Target, the anti-sigma factor antagonist from Nocardioides: MSPAESDPTPDEALSFDVSIGERACVISATGDIDITTAERLRTRLLELADEGHVNQVLAFEGDVFLDSVGLGALVSIRRRLHVLGGALVLACSNDVVLRLLRLTSLDKVVAVHPTVEEALDREFAG

Starting design, a 65-residue minibinder: MSREEFKAEQLEVFDEMRRNVRRNFREELAEYRRRGASAESERRLIRRYDRAERQIDEAEELIAQ

The two are predicted to dock like this:
């Protein structure tokens, strides 16, 4: 049995599904958010911001890994969106991720809600 | 935002995370002791925060390369 195809693509480490709505852009992420993917995450989210989508919900779907490099990247992206007049909000119910946010007090910097619907309702009601 | 600006901001975030981890540890350990938490609970708390700080240090090393 082979756990991977012979030549896995870069998208398999971190993949995005983007849904553009009236209140915010929802980015559903699956995979690893770490040193190997942080730059790609930054590039994608800031490209959306340059297109005018400055209100963003990053939704952690399924199995997601987030380490301190990834968290630093998210905070930096959040700061940039704030300068542009927008916001970055997390939709996440993964206990490992929530613990990292709590231990570092970054749950006080980046708004976090259990679901996309709650994130939209609480942060981007309109 | 340039790659250099992004890196600089991440390093600043790591400093903030480290300060927060150290402060949160001191506060939570004091609370554990006030409520009479078991020695087992204290050891788990210490290991959890020690691991969190090591992960921040490792992330900083990776970004600095």
């Amino acid at each position: 049995m082979s756990p991977a195809e012979s030549d896995p693509t870069p998208d398999e480490a971190l993949s995005f599904d983007v849904s553009i709505g009236e209140r915010a852009c929802v980015i559903s992420a699956t995979g690893d958010i770490d040193i190997t993917t942080a730059e790609r995450l930054r590039t994608r989210l800031l490209e959306l911001a340059d297109e005018g989508h400055v209100n963003q919900v990053l939704a952690f779907e399924g199995d997601v890994f987030l380490d301190s490099v990834g968290l630093g990247a998210l905070v930096s992206i959040r700061r940039r969106l704030h300068v542009l007049g927008g916001a970055l909000v997390l939709a996440c119910s993964n206990d490992v991720v929530l613990r990292l946010l709590r231990l570092t007090s970054l749950d006080k910097v980046v708004a976090v809600h259990p679901t996309v619907e709650e994130a939209l309702d609480r942060e981007f009601a309109g | 935002m340039s790659r250099e600006e992004f890196k600089a901001e991440q390093l600043e975030v790591f400093d903030e995370m480290r300060r927060n981890v150290r402060r949160n540890f001191r506060e939570e350990l004091a609370e554990y002791r006030r409520r009479g938490a078991s020695a087992e609970s204290e050891r788990r708390l210490i290991r959890r925060y020690d691991r969190a700080e090591r992960q921040i240090d490792e992330a900083e090393e990776l970004i600095a390369q």

The site is mostly helical. Target residues Val69, Leu71, Val75, Leu100, Leu103 and Leu106, with loop residue Ile35, supply nonpolar surface, interspersed with polar residues such as Ser68, Ser76 and Thr104 and the positively charged Arg42, Arg79 and Arg99. The binder meets this surface with two helices. All structures and binding outcomes here are computational predictions rather than measurements. Each variant makes substitutions in the baseline, the best binder design up to that point.

## Variant 1: Ser41→Glu/Ala59→Gly

In helix 2, Ser41 has no steady target contact, while Ala59 rests against target Ser68 and Val69. Binding-wise, the variant is predicted to be improved, and it becomes the baseline. Glu41 also lacks a steady contact, and Gly59 only grazes the alanine's former partners. However, binder Gln55 gains a backbone hydrogen bond with target Ser68, and binder Ile63 reaches target Ile35. Removing the methyl group may let the helix settle differently, although neither substitution is tested alone.

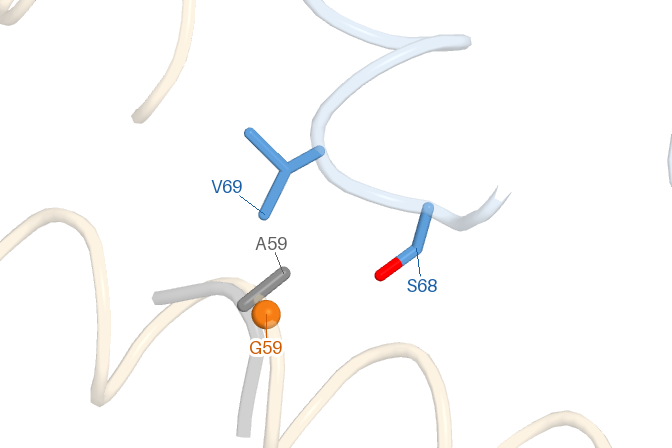
Ala59→Gly beside target Ser68 and Val69, with the old side chain gray, the new one orange and target residues blue. Each close-up shows one of several predicted models, with close polar atoms joined by dashes; a bond that most other predictions lack is treated as absent in the text.

## Variant 2: Phe6→Lys/Ile63→Tyr

Phe6 in helix 1 lies against target Arg42, Ala73 and Ser76, and Ile63 in helix 2 against target Ile35 and Val69. In terms of predicted binding, the pair is a step backward from the baseline. Lys6 forms a salt bridge with target Glu39 but keeps only Arg42 of its old partners, bringing like charges together. Tyr63 retains only target Ile35. Lost packing and repulsion may both contribute.

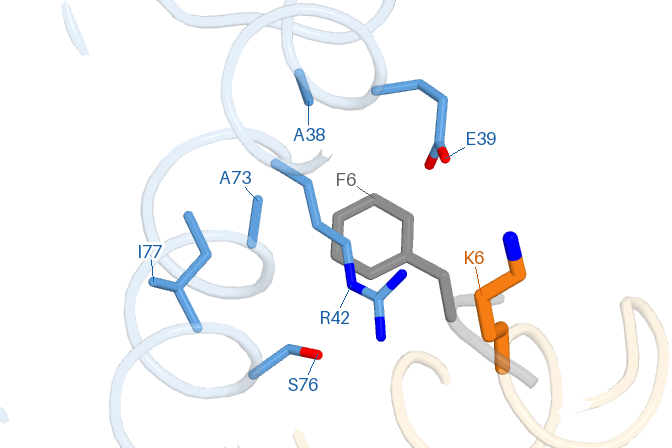
Phe6→Lys with target Glu39, Arg42, Ala73 and Ser76.

## Variant 3: Val21→Ser

Val21 in helix 1 contacts target Thr104. Carrying serine here, the binder is predicted to be greatly impaired in binding relative to the baseline. Ser21 merely brushes target Leu103. The smaller, polar side chain probably cannot replace valine's close nonpolar fit against the threonine.

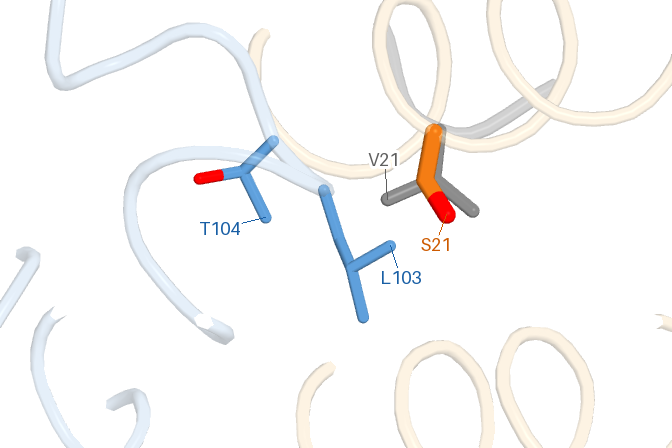
Val21→Ser with target Leu103 and Thr104.

## Variant 4: Val21→Phe

The same valine, seated on target Thr104, now gives way to an aromatic residue. Binding-wise, the variant is computed to be severely impaired. Despite its size, Phe21 makes only glancing contact with target Leu103 and Thr104. Together with the serine result, this suggests that the position needs a compact shape as well as hydrophobicity.

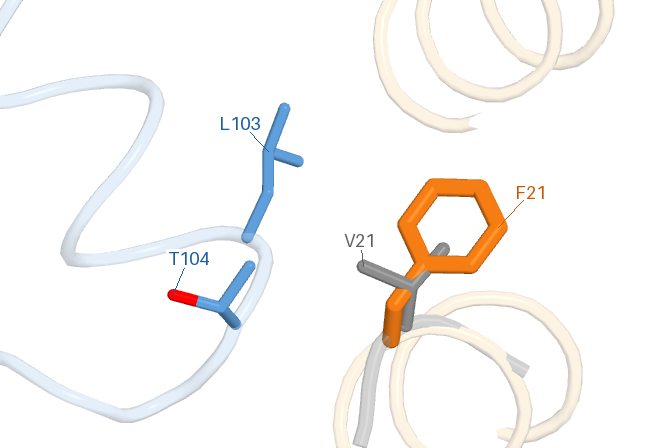
Val21→Phe with target Leu103 and Thr104.

## Variant 5: Phe14→Tyr

Phe14 in helix 1 covers target Ser68 and Val69. In terms of modelled binding, tyrosine is a step backward. Tyr14 keeps this packing and adds hydrogen bonds to the backbone of both residues, while binder Met1 loses its backbone hydrogen bond with target Arg42. The new bonds may not repay the cost of removing water from the hydroxyl.

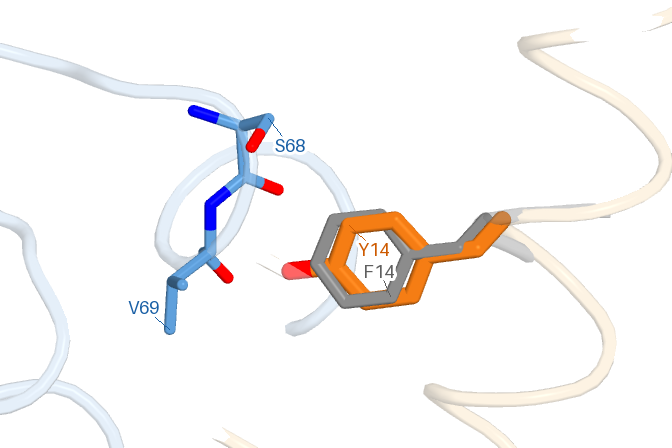
Phe14→Tyr with target Ser68 and Val69.

## Variant 6: Phe6→Lys/Ile56→His

Phe6 contacts target Arg42, Ala73 and Ser76, whereas Ile56 in helix 2 scarcely reaches target Ser68 and Thr104. Carrying both substitutions, the binder is expected to be greatly impaired in binding. The complex cannot be modelled reliably, so no new contacts can be assigned. Lys6 also features in the milder loss of variant 2, and histidine may add to the cost by disturbing the binder's own packing.

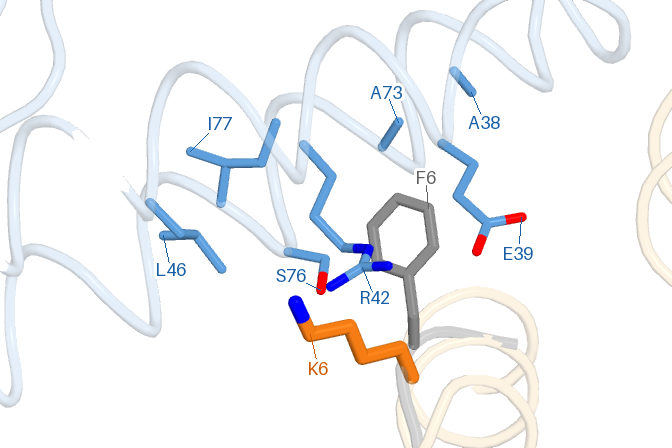
Phe6→Lys, laid onto the earlier design's pose, with target Glu39, Arg42, Ala73 and Ser76.

## Variant 7: Met1→Gln/Tyr49→Trp

The N-terminal Met1 touches target Leu46 and Arg80 and makes a backbone hydrogen bond with target Arg42. Tyr49 in helix 2 leans on target Leu103. Binding-wise, the variant is predicted to be impaired. Gln1 keeps the hydrogen bond but not the packing, and Trp49 still meets the leucine. Binder Glu9 and Gln10 lose their hydrogen bonds to the target, and binder Arg48 leaves target Leu103. Either substitution could be unsettling the interface.

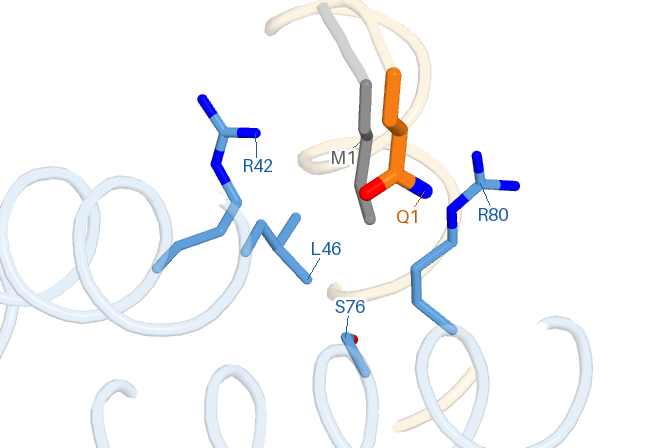
Met1→Gln with target Arg42, Leu46, Ser76 and Arg80.

## Variant 8: Arg3→Ala

Arg3, early in helix 1, forms a salt bridge with target Glu39. In terms of predicted binding, alanine is neither a gain nor a loss, and the baseline stands. Ala3 hardly reaches the glutamate. The lost ion pair probably contributes little, as is common at the solvated edge of an interface.

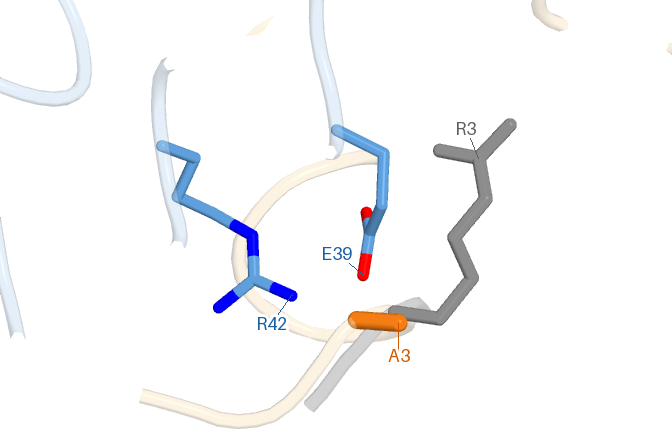
Arg3→Ala with target Glu39 and Arg42.

## Variant 9: Gln10→Phe/Ile56→Val

Gln10 in helix 1 hydrogen-bonds to the backbone of target Val69 and touches target Ala73, while Ile56 grazes target Ser68 and Thr104. Carrying this pair, the binder is impaired in computed binding. Phe10 spreads over target Val69, Gly72 and Ala73, and Val56 brushes only target Ser68. The added packing may not make up for glutamine's hydrogen bond, though the smaller residue at 56 could also be responsible.

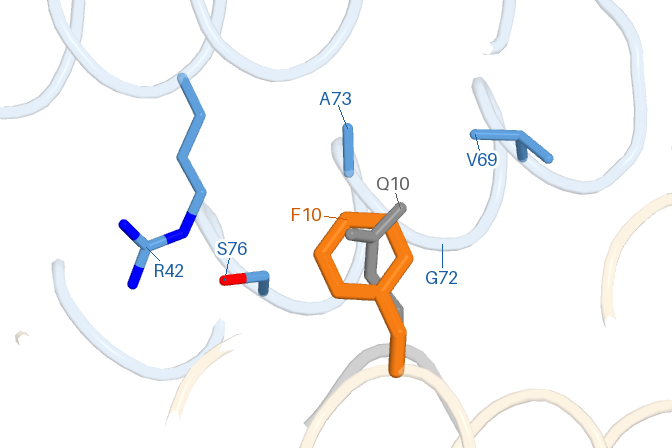
Gln10→Phe with target Val69, Gly72 and Ala73.

## Variant 10: Arg48→Glu

Arg48 in helix 2 touches target Leu103 and lies near the like charge of target Arg99. In terms of predicted binding, glutamate is an improvement over the baseline and is carried forward. Glu48 keeps the leucine contact and lies against the arginine, forming a salt bridge. Binder Glu9 also gains a salt bridge with target Arg79, although some N-terminal contacts lapse. Turning repulsion into attraction is the likely source of the gain.

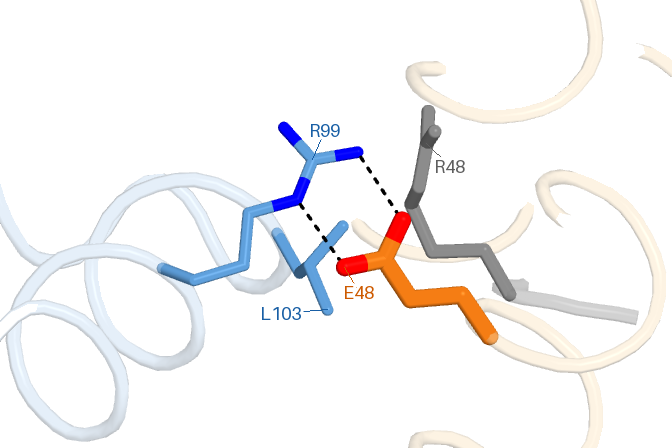
Arg48→Glu with target Arg99 and Leu103.

## Variant 11: Phe14→Leu

The Phe14 ring sits on target Ser68 and Val69. Binding-wise, the leucine variant is predicted to be unchanged, and it is not retained. Leu14 only skims target Ser68, while contacts nearer the binder's N-terminus are both gained and lost. The ring therefore appears dispensable, and the cost of tyrosine may reflect its added polarity or length.

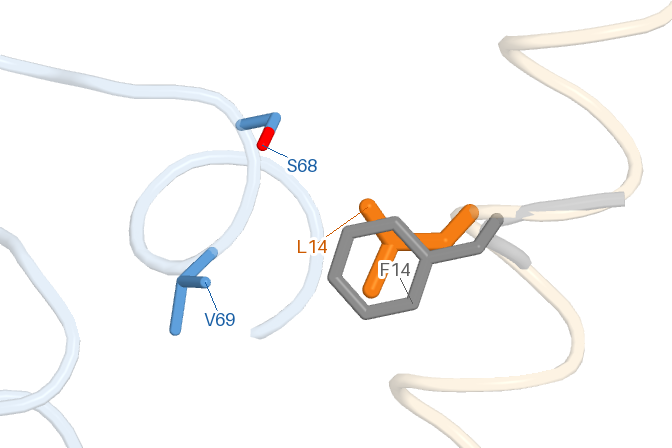
Phe14→Leu with target Ser68 and Val69.

## Variant 12: Met17→Ile/Ala52→Phe

Met17 in helix 1 spans target Leu71, Thr104 and Leu106, and Ala52 in helix 2 just reaches target Leu103. In terms of modelled binding, the pair is a step backward. Ile17 retains only target Thr104, while Phe52 meets target Leu71, Leu100 and Thr104. Branched isoleucine may lack methionine's reach, or the ring may crowd the same patch.

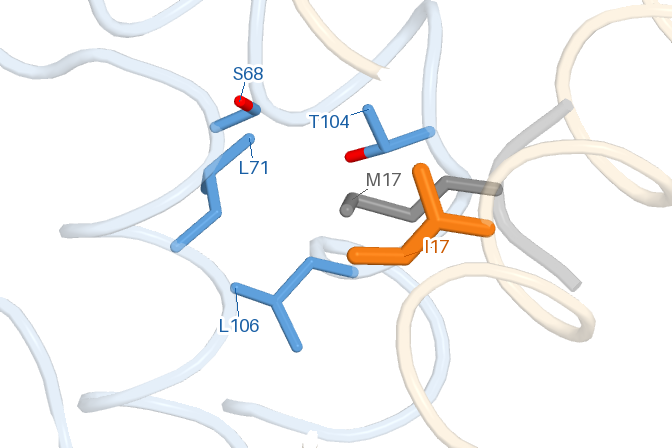
Met17→Ile with target Ser68, Leu71, Thr104 and Leu106.

## Variant 13: Met17→Leu/Tyr49→Phe/Gln55→Met

Met17 contacts target Leu71, Thr104 and Leu106, and Tyr49 contacts target Leu103. Gln55 in helix 2 touches target Asp67 and makes a backbone hydrogen bond with target Ser68. Carrying all three substitutions, the binder is unchanged in predicted binding, so the baseline stays. Leu17 keeps only target Leu71, Phe49 preserves the tyrosine's contact, and Met55 adds packing against target Ser68 and Leu100. A gain at 55 may offset a loss at 17.

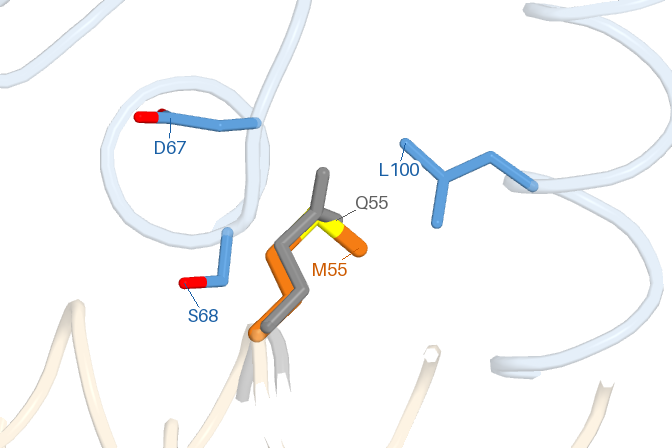
Gln55→Met with target Asp67, Ser68 and Leu100.

## Variant 14: Val13→Asn

Val13 in helix 1 rests on target Val75. Binding-wise, the variant is computed to be impaired. Asn13 keeps that contact and hydrogen-bonds to target Ser76, Arg79 and the Gly72 backbone, while binder Met17 loses contact with target Thr104. Burying an amide beside nonpolar surface may cost more than these bonds return.

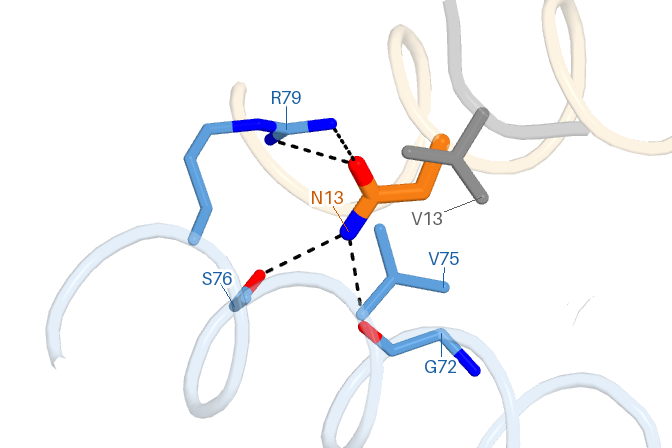
Val13→Asn with target Gly72, Val75, Ser76 and Arg79.

## Variant 15: Val13→Asn/Gln55→Met/Leu62→Gln

Val13 meets target Val75, Gln55 meets target Asp67 and Ser68, and Leu62, late in helix 2, meets target Ile35. In terms of predicted binding, the combination is neither a gain nor a loss, and it is not adopted. Asn13 repeats its hydrogen bonds, Met55 again reaches target Leu100, and Gln62 stays on target Ile35. Since Asn13 alone is unfavorable, the other substitutions seem to compensate, plausibly through the methionine's packing.

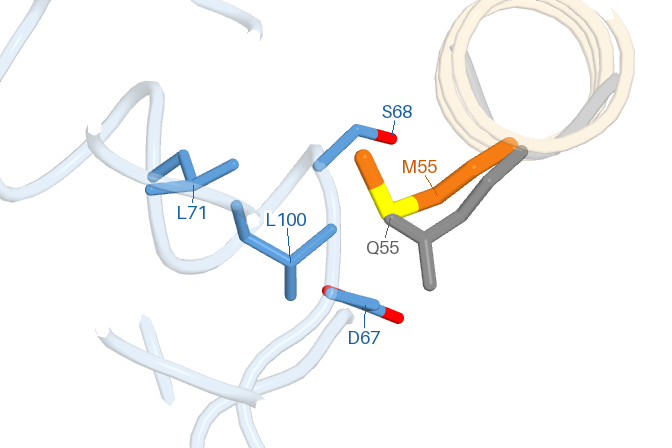
Gln55→Met with target Asp67, Ser68, Leu71 and Leu100.

## Variant 16: Phe6→Tyr/Ala52→Val/Gln55→Met

In the current baseline, Phe6 lies against target Arg42, Ala52 grazes target Leu103, and Gln55 contacts target Asp67 and Ser68. Carrying these substitutions, the binder is improved in predicted binding and becomes the baseline. Tyr6 touches both Arg42 and Ser76 of the target. Val52 and Met55 both reach target Leu100, and the backbone hydrogen bond with target Ser68 persists. Fuller nonpolar coverage of that leucine is a plausible explanation, but no single substitution can be credited.

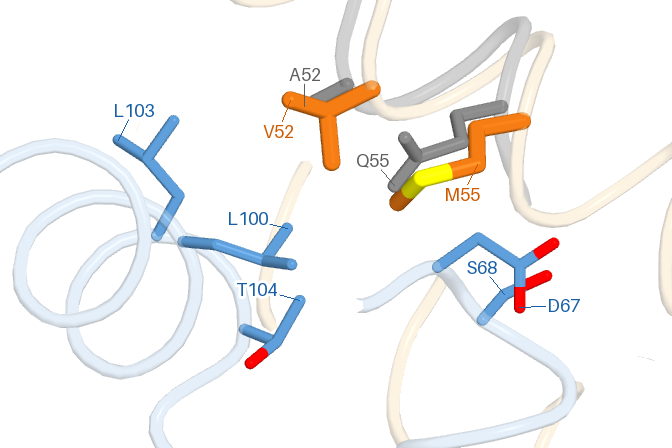
Gln55→Met and Ala52→Val with target Asp67, Ser68, Leu100, Leu103 and Thr104.

## Final design and target preferences

The best design is variant 16: MSREEYKAEQLEVFDEMRRNVRRNFREELAEYRRRGASAEEERRLIREYDRVERMIDEGEELIAQ

It carries Phe6→Tyr/Ser41→Glu/Arg48→Glu/Ala52→Val/Gln55→Met/Ala59→Gly. Its predicted binding is far better than that of the starting design, and its interface is modelled with confidence.

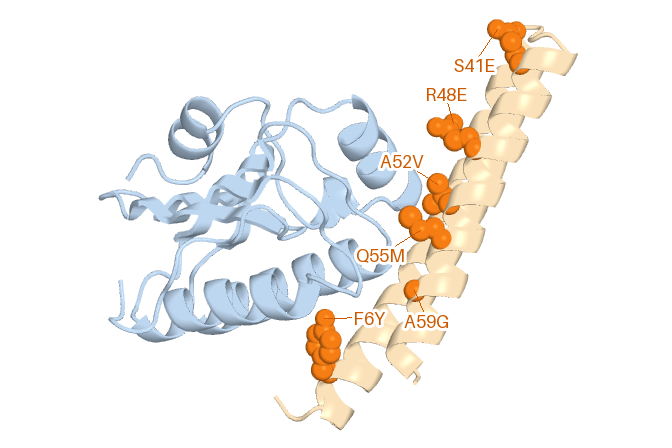
The final complex, with the target pale blue, the binder pale orange and side chains that differ from the start as orange spheres.

On binder helix 1, the predictions favor a closely fitted nonpolar face. The clearest preference is for compact Val21 against target Thor104, where both serine and phenylalanine are very costly. Val13 suits target Val75, and position 14 accepts phenylalanine or leucine. Combined substitutions further suggest an aromatic residue at 6 against target Arg42, a hydrogen-bonding glutamine at 10, and a flexible methionine at 17 across target Leu71, Thr104 and Leu106. Binder Glu9 and Glu12 pair with target Arg79, and binder Asn20 and Asn24 hydrogen-bond to target residues 102–105, although these four positions are untested.

On helix 2, the predictions favor an acidic residue at 48 facing target Arg99, the only gain traced to a single substitution. Moderately sized nonpolar residues at 52 and 55 over target Leu100, and glycine at 59, are favored as parts of combinations. The predictions argue against placing positive charge beside the target's arginines, adding bulk at position 21, or introducing polar groups at 13 and 14 simply to make more hydrogen bonds.